Side-chain edits in a minibinder against a YbaK/aminoacyl-tRNA synthetase-associated domain protein

Target, a YbaK/aminoacyl-tRNA synthetase-associated domain-containing protein from Actinomycetes: MSAESFLADAAARGLPVEVIERPAANSLAEAAELLGIQPADIVKSLVVKHKDGSFLFALIPGDRQISWPKLRELIGVNKLSMPSAEVALEATGYERGTITPVGAQGNWPVYADQSIKGRRISMGAGAHGRSAFLNADALIEAYSAIVADISELL

Starting binder, 81 residues: QRAAFLRRLSPEQRKLRAKAAKLYRKLKAKAKAGKKLSKAEQKLLKMLQKILQKLNQIVQAAIEEERRRGGKPEDADDHHN

Predicted complex (target, then binder):
């Protein structure tokens, strides 16, 4: 169901993707090793919750994390939080470790860290044991992502 | 990007994608608004998802064929910013 949603949405938006099956991974570092790429080449799709109950996606490279001060300032709010896996599943339709804005429920806004621009990236594909490869700029265009400096090194 | 995706489809497949994508987005938007989809609408959504998945598979196959022949897919090495 979730992988079906990923492929359908990509096609609906005209987003070229390459989906690869791989062994299940328990961490981003393990996924990168299995794919033969660097952690920085994997873009995390992090679900962030507004105090008003709405959500957003933050797209952050695997060697970086959200800079909360930068993200709050960009959005113009005092508080943001990361929801539990259960809340994220309800909001997006995707289980932890598979999350992507592509095919997600809710059509939540997408914020992309500026460091992904111009890159070919890997991301979740809506199912365990699957990874998607695509051009970050195509993703940004397809989802009208807001591009900004919203991350910091781990 | 979208143009690169569409270029890999036949004219008939592009028409099918456009029609399917329009209905798919309408049903997804209704579900987001907290409205319950009817049984007929749920069946239609599943059918549209299958159509769109098949079109995606066609595009993926075309990209793979281009790589097998030693070419870069038009969207694989995007140096445009």
């Amino acid at each position: 169901m979730s992988a079906e949603s990923f492929l359908a949405d990509a096609a609906a938006r005209g987003l070229p993707v390459e989906v690869i099956e791989r062994p299940a991974a328990n961490s981003l570092a393990e996924a990168a090793e299995l794919l033969g790429i660097q952690p920085a080449d994997i873009v995390k799709s992090l679900v962030v919750k507004h105090k008003d109950g709405s959500f957003l996606f933050a797209l952050i490279p695997g060697d970086r994390q959200i800079s909360w001060p930068k993200l709050r300032e960009l959005i113009g709010v005092n508080k943001l939080s990361m929801p539990s896996a259960e809340v994220a599943l309800e909001a997006t339709g995707y289980e932890r470790g598979t999350i992507t804005p592509v095919g997600a429920q809710g059509n939540w806004p997408v914020y992309a860290d500026q460091s992904i621009k111009g890159r070919r990236i890997s991301m979740g594909a809506g199912a365990h044991g699957r990874s998607a490869f695509l051009n970050a700029d195509a993703l940004i265009e397809a989802y009208s992502a807001i591009v900004a400096d919203i991350s910091e090194l781990l | 990007q979208r143009a690169a995706f569409l270029r890999r489809l036949s004219p008939e497949q592009r028409k099918l994608r456009a029609k399917a994508a329009k209905l798919y987005r309408k049903l997804k938007a209704k579900a987001k608004a907290g409205k319950k989809l009817s049984k007929a609408e749920q069946k239609l959504l599943k059918m549209l998802q299958k159509i769109l998945q098949k079109l995606n598979q066609i595009v993926q196959a075309a990209i793979e064929e281009e790589r097998r022949r030693g070419g870069k897919p038009e969207d694989a090495d995007d140096h445009h910013n």

The site centred on an alanine-rich target helix running from E4 to R13, where L7, A8, A11 and A12 formed a nonpolar patch beside the acidic E4 and D9. It extended through the target's G14–P16 loop into the V17–V19 strand, and took in a second loop at G103–N107. The binder covered this surface mainly with its first three helices.

All structures and rankings here came from computed predictions of the interface, and no affinity was measured. Each step made one edit to the incumbent, the highest-ranked design up to that point. Below, target residues are labelled as such, and all others belong to the binder.

1. R2W scored far below the starting design, which remained the incumbent. R2, in helix 1, had only grazed target R13 and G14, yet the tryptophan variant could not be placed on the target with confidence. Such light contact did not explain so large a loss, although a bulky indole may have been hard to fit beside the end of the target helix.

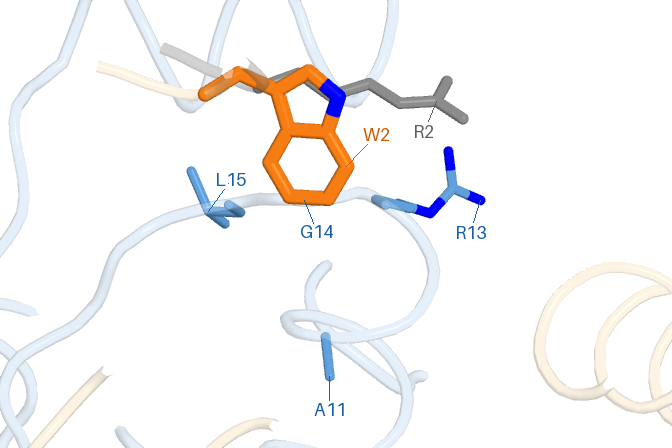
R2W superposed on the incumbent's pose, with the old side chain in gray, the new one in orange and target A11, R13, G14 and L15 in blue. Only one of the repeated predictions is pictured each time, with dashes for its possible hydrogen bonds; the discussion ignores those that don't recur across predictions.

2. With F5M, predicted affinity fell sharply, and the edit was dropped. The F5 ring in helix 1 had rested against target A11, G14, L15 and P16, where the helix gave way to a loop. The methionine variant had no reliable binding mode, suggesting that a flexible nonpolar chain could not replace a flat, rigid ring there.

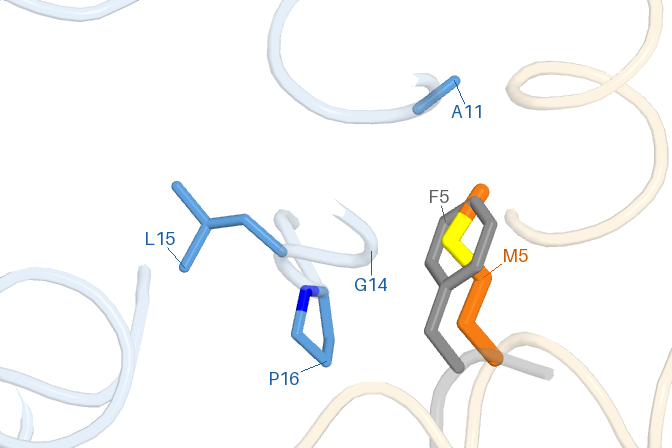
F5M with target A11, G14, L15 and P16.

3. K32A ranked far higher and became the incumbent. K32, in helix 2, had lain against target G106 and N107, whereas alanine touched only target G106. The shorter side chain may have relieved crowding or avoided partly burying a charge against this loop. Elsewhere, one like-charge pairing replaced another: E64 was no longer near target E18, while R25 approached target R13.

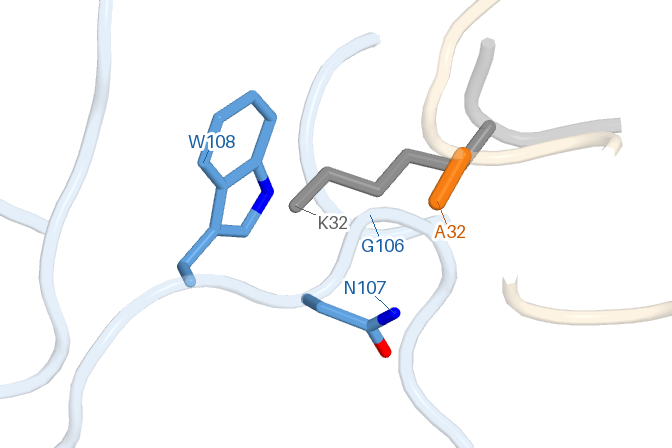
K32A beside target G106, N107 and W108.

4. The predicted effect of Y24R was strongly negative, so tyrosine stayed. From helix 2, Y24 had hydrogen-bonded to target D9 and covered both that residue and target A12. Arginine could in principle have paired with the aspartate, but the variant's placement was uncertain. The site probably favored a ring and a hydroxyl over a complementary charge alone.

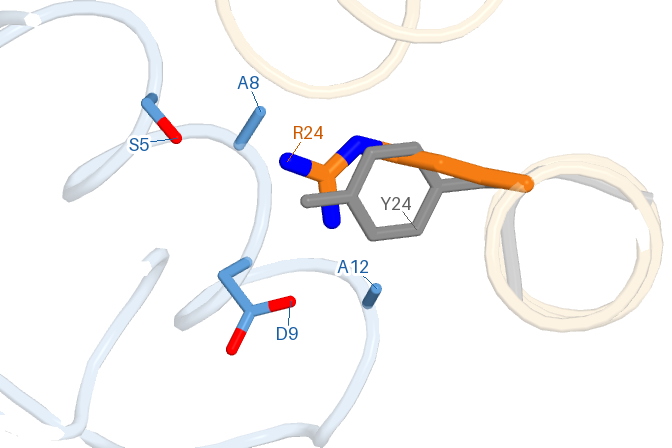
Y24R superposed on the incumbent's pose, with target S5, A8, D9 and A12.

5. F5Y ranked far lower than the incumbent and was not kept. Phenylalanine had contacted target A11, G14 and P16 in this design; tyrosine retained those partners and also reached target L15. The contacts therefore did not account for the loss. One possibility was that the added hydroxyl was costly to shield from water without a hydrogen-bond partner.

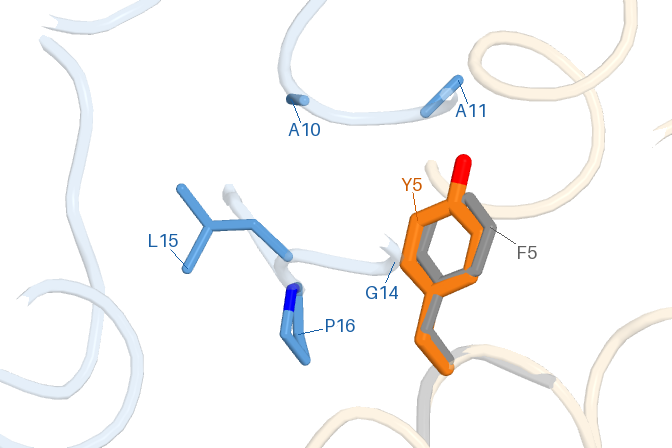
F5Y with target A10, A11, G14, L15 and P16.

6. E74Q scored about level with the incumbent, which was retained. Neither the glutamate nor the glutamine at this helix 4 position made a persistent contact with the target, so removing the charge apparently had little to act on.

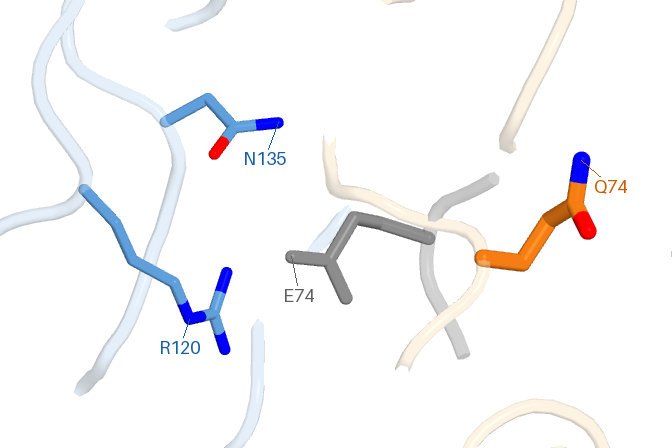
E74Q with target R120 and N135.

7. Predicted affinity rose with Q1S, and the edit was carried forward. The N-terminal glutamine had leaned on target A138, while serine only brushed target G14, P16 and A138. No firm new interaction explained the gain. A shorter side chain may simply have been easier to accommodate at the edge of the site.

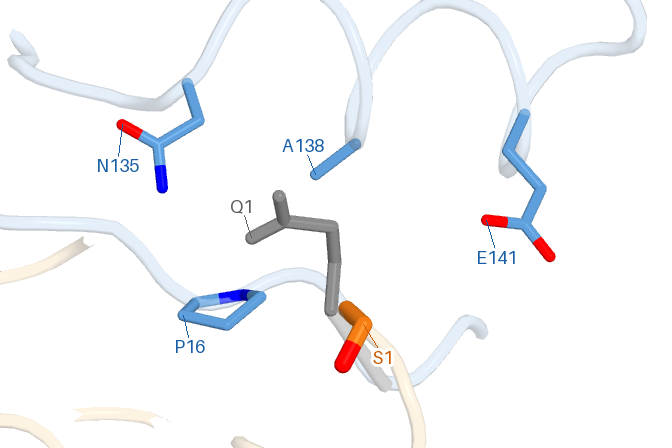
Q1S with target P16, N135, A138 and E141.

8. L52M scored below the incumbent and was set aside. Both side chains reached from helix 3 to target A8, A11 and A12. Along the same helix, Q60 gained contact with target E18 and Q53 lost contact with target L7. Since position 52 kept its partners, the difference may have lain in shape, with branched leucine fitting the alanine patch better than the more mobile methionine.

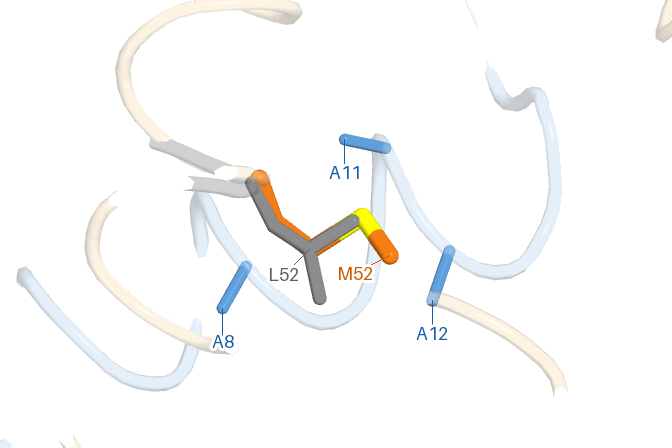
L52M facing target A8, A11 and A12.

9. The predicted effect of K72V was neutral, and lysine stayed. This loop position had no lasting contact with the target before or after the edit, which probably explained why exchanging a long, charged side chain for a short, nonpolar one mattered little.

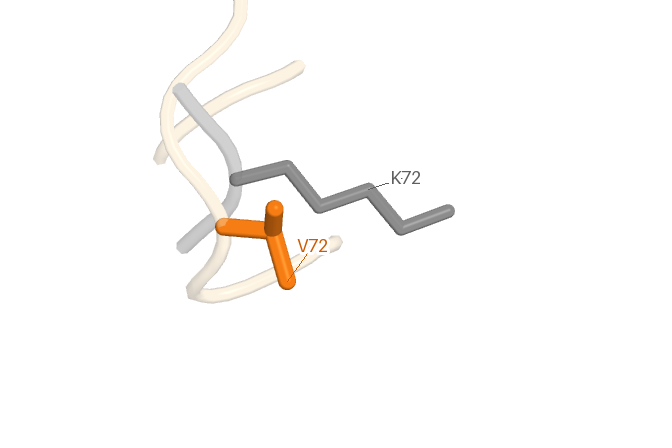
K72V, with no target residue near enough to be drawn.

10. A21I scored far below the incumbent and was discarded. Both alanine and isoleucine at this helix 2 position met target A12, but in the variant Q53 lost its hydrogen bond to the backbone of target E4 and its contact with target A8. The larger, β-branched side chain plausibly acted as a wedge where two alanines had allowed a close approach.

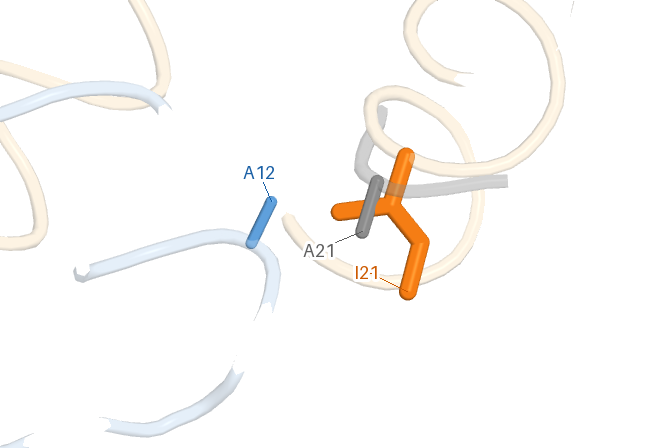
A21I opposite target A12.

11. Q53A ranked higher and gave the next incumbent. Q53, in helix 3, had hydrogen-bonded to the backbone of target E4 and lain across target E4, L7 and A8, which alanine only skimmed. In exchange, K28 formed a hydrogen bond to the backbone of target A104, and K50 a salt bridge with target E4. Removing bulk may have let the binder settle into contacts worth more than those it gave up.

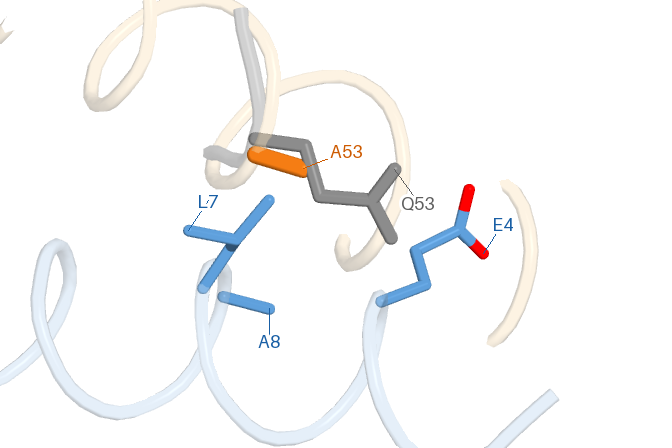
Q53A with target E4, L7 and A8.

12. Q49I left predicted affinity essentially unchanged and was not adopted. Glutamine at this helix 3 position had touched target A8, and isoleucine extended the contact to target E4. The added nonpolar surface seemed to offer little next to a charged residue.

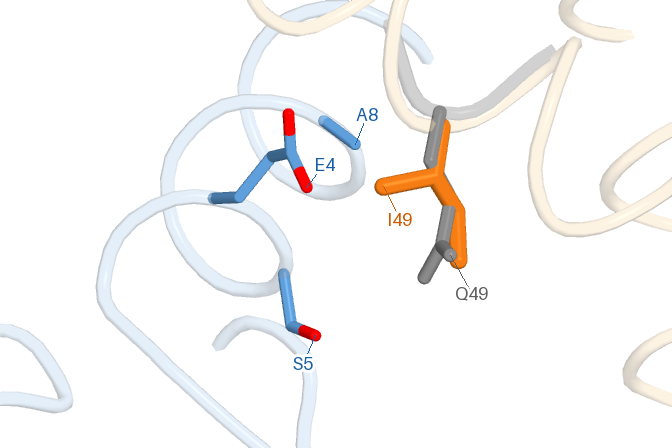
Q49I beside target E4, S5 and A8.

13. E74Y ranked alongside the incumbent and did not replace it. By this stage E74 had formed a salt bridge with target R120, whereas tyrosine found no stable partner. The bridge apparently contributed little, as is common for ion pairs exposed to water.

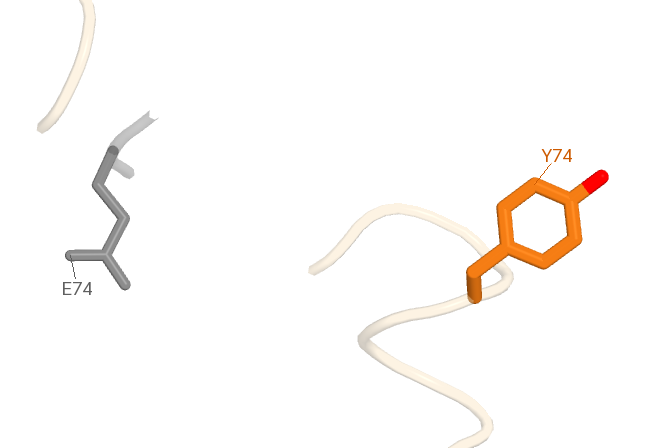
E74Y, with the earlier binder superposed on the new pose and no target residue close enough to show.

14. E74G also scored about the same as the incumbent, and glutamate remained. Glycine gave up the salt bridge with target R120 and put no consistent contact in its place. Together with the glutamine and tyrosine variants, this suggested that the interface did not depend on the side chain at position 74.

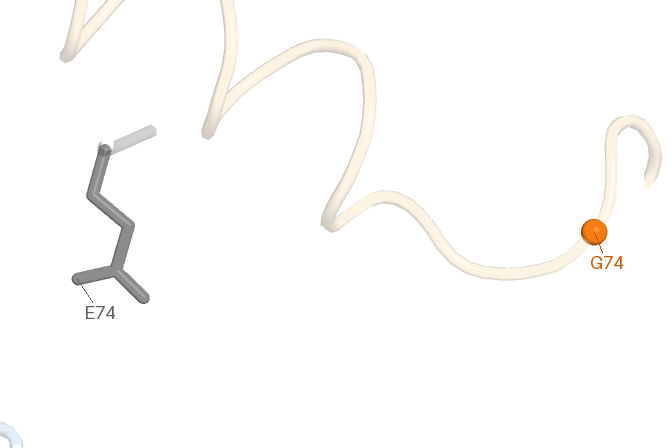
E74G, with the earlier binder superposed on the new pose and no target residue within drawing range.

15. F5V had a large negative predicted effect and was rejected. Where phenylalanine had spanned target A11, G14 and P16, valine reached only the proline. R17 also lost its hydrogen bond to the backbone of target A12, and A32 left target G106. New contacts, from A53 to target E4 and through a Q60 hydrogen bond to the backbone of target V17, evidently did not compensate. Valine was probably too short to hold the binder in the same register.

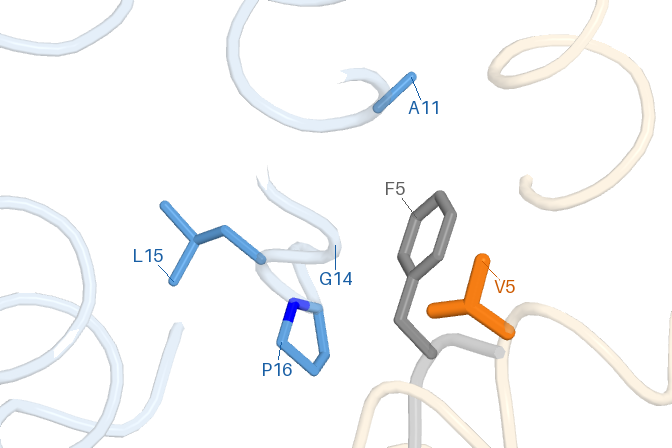
F5V with target A11, G14, L15 and P16.

16. N56A had a positive predicted effect and was kept. N56, in helix 3, had touched target L7 and hydrogen-bonded to its backbone; alanine preserved the contact without the bond. Q57 now also reached target L7, and R25 traded its proximity to target R13 for a hydrogen bond to the backbone of target A12, although E64 again approached the like-charged target E18. As at position 53, a small nonpolar residue may have seated helix 3 better than an amide did.

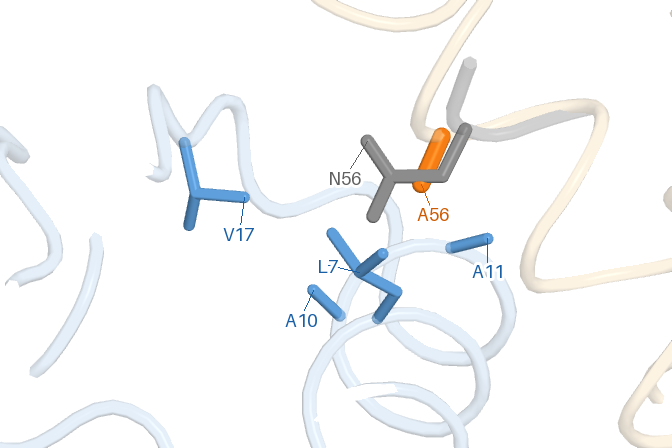
N56A with target L7, A10, A11 and V17.

17. With K50R, predicted affinity held roughly steady, and the incumbent stood. K50, in helix 3, had formed a salt bridge with target E4, but arginine made only glancing contact there, and R25 lost its hydrogen bond to the backbone of target A12. Neither interaction therefore appeared essential.

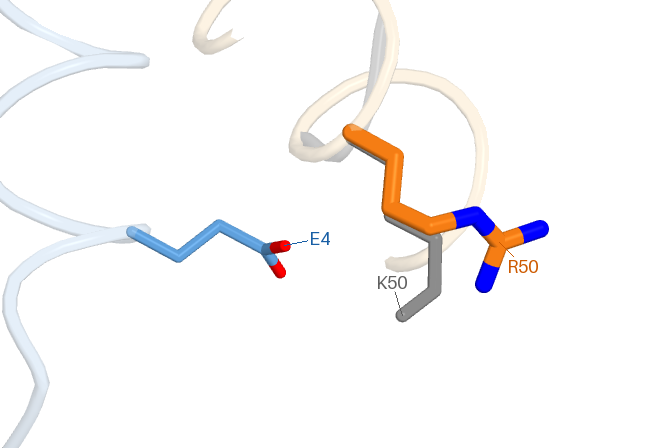
K50R beside target E4.

18. K28T ranked about level with the incumbent and was not carried forward. K28, in helix 2, had donated a hydrogen bond to the backbone of target A104. Threonine lost that bond and just reached target N107, with which A32 also gained contact. Either the bond was worth little or the new contact offset its loss.

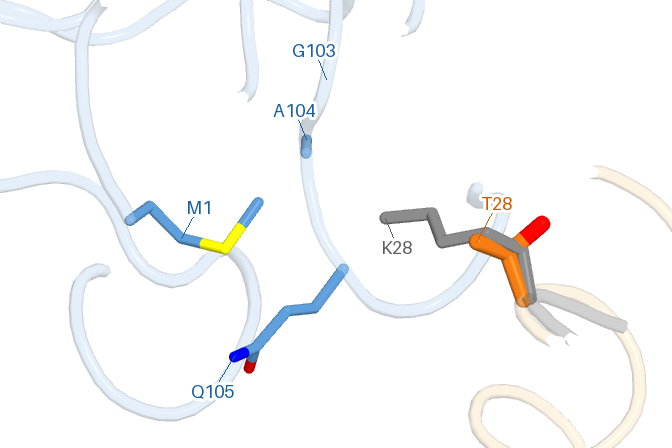
K28T with target M1, G103, A104 and Q105.

The best design overall was the incumbent from step 16, carrying Q1S+K32A+Q53A+N56A. It ranked far higher than the starting binder, and its interface was predicted with confidence.

Final binder: SRAAFLRRLSPEQRKLRAKAAKLYRKLKAKAAAGKKLSKAEQKLLKMLQKILAKLAQIVQAAIEEERRRGGKPEDADDHHN

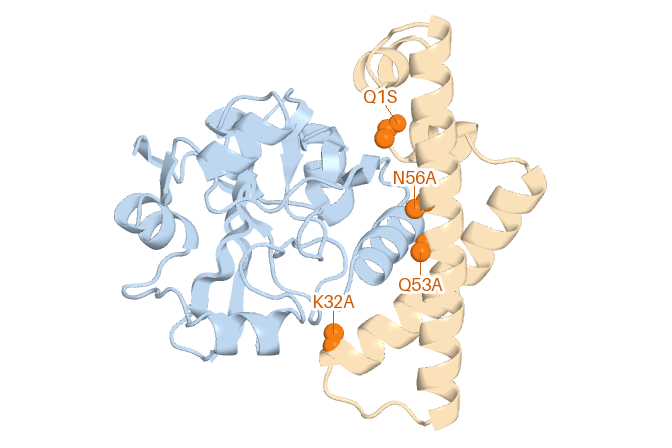
The whole final complex, with the target in pale blue, the binder in pale orange and the side chains that differ from the start as orange spheres.

The predictions favored a binder that fitted closely around the target's alanine-rich helix, with F5, A21, Y24 and L52 appearing to carry the interface. Position 5 did best with phenylalanine over target A11 and the following loop, since methionine, tyrosine and valine all ranked far lower. Tyrosine was preferred at 24 against target D9 and A12, alanine at 21 opposite target A12, and leucine at 52 on the alanine patch, though each was compared with only one alternative. R17 and Q60 supplied hydrogen bonds to the target backbone and R67 a salt bridge with target E18, but their importance went untested.

Around this core the predictions favored small side chains: alanine at 32 against target G106, which gave the largest gain, alanine at 53 and 56 over target L7, and serine at 1. They argued against replacing F5 or Y24, against methionine at 52, and against the bulk of isoleucine at 21 or tryptophan at 2. The edits tried at 28, 49, 50, 72 and 74 made little difference, even when they removed a salt bridge or a hydrogen bond. For this target, predicted affinity seemed to depend more on a close, uncrowded fit than on extra polar contacts.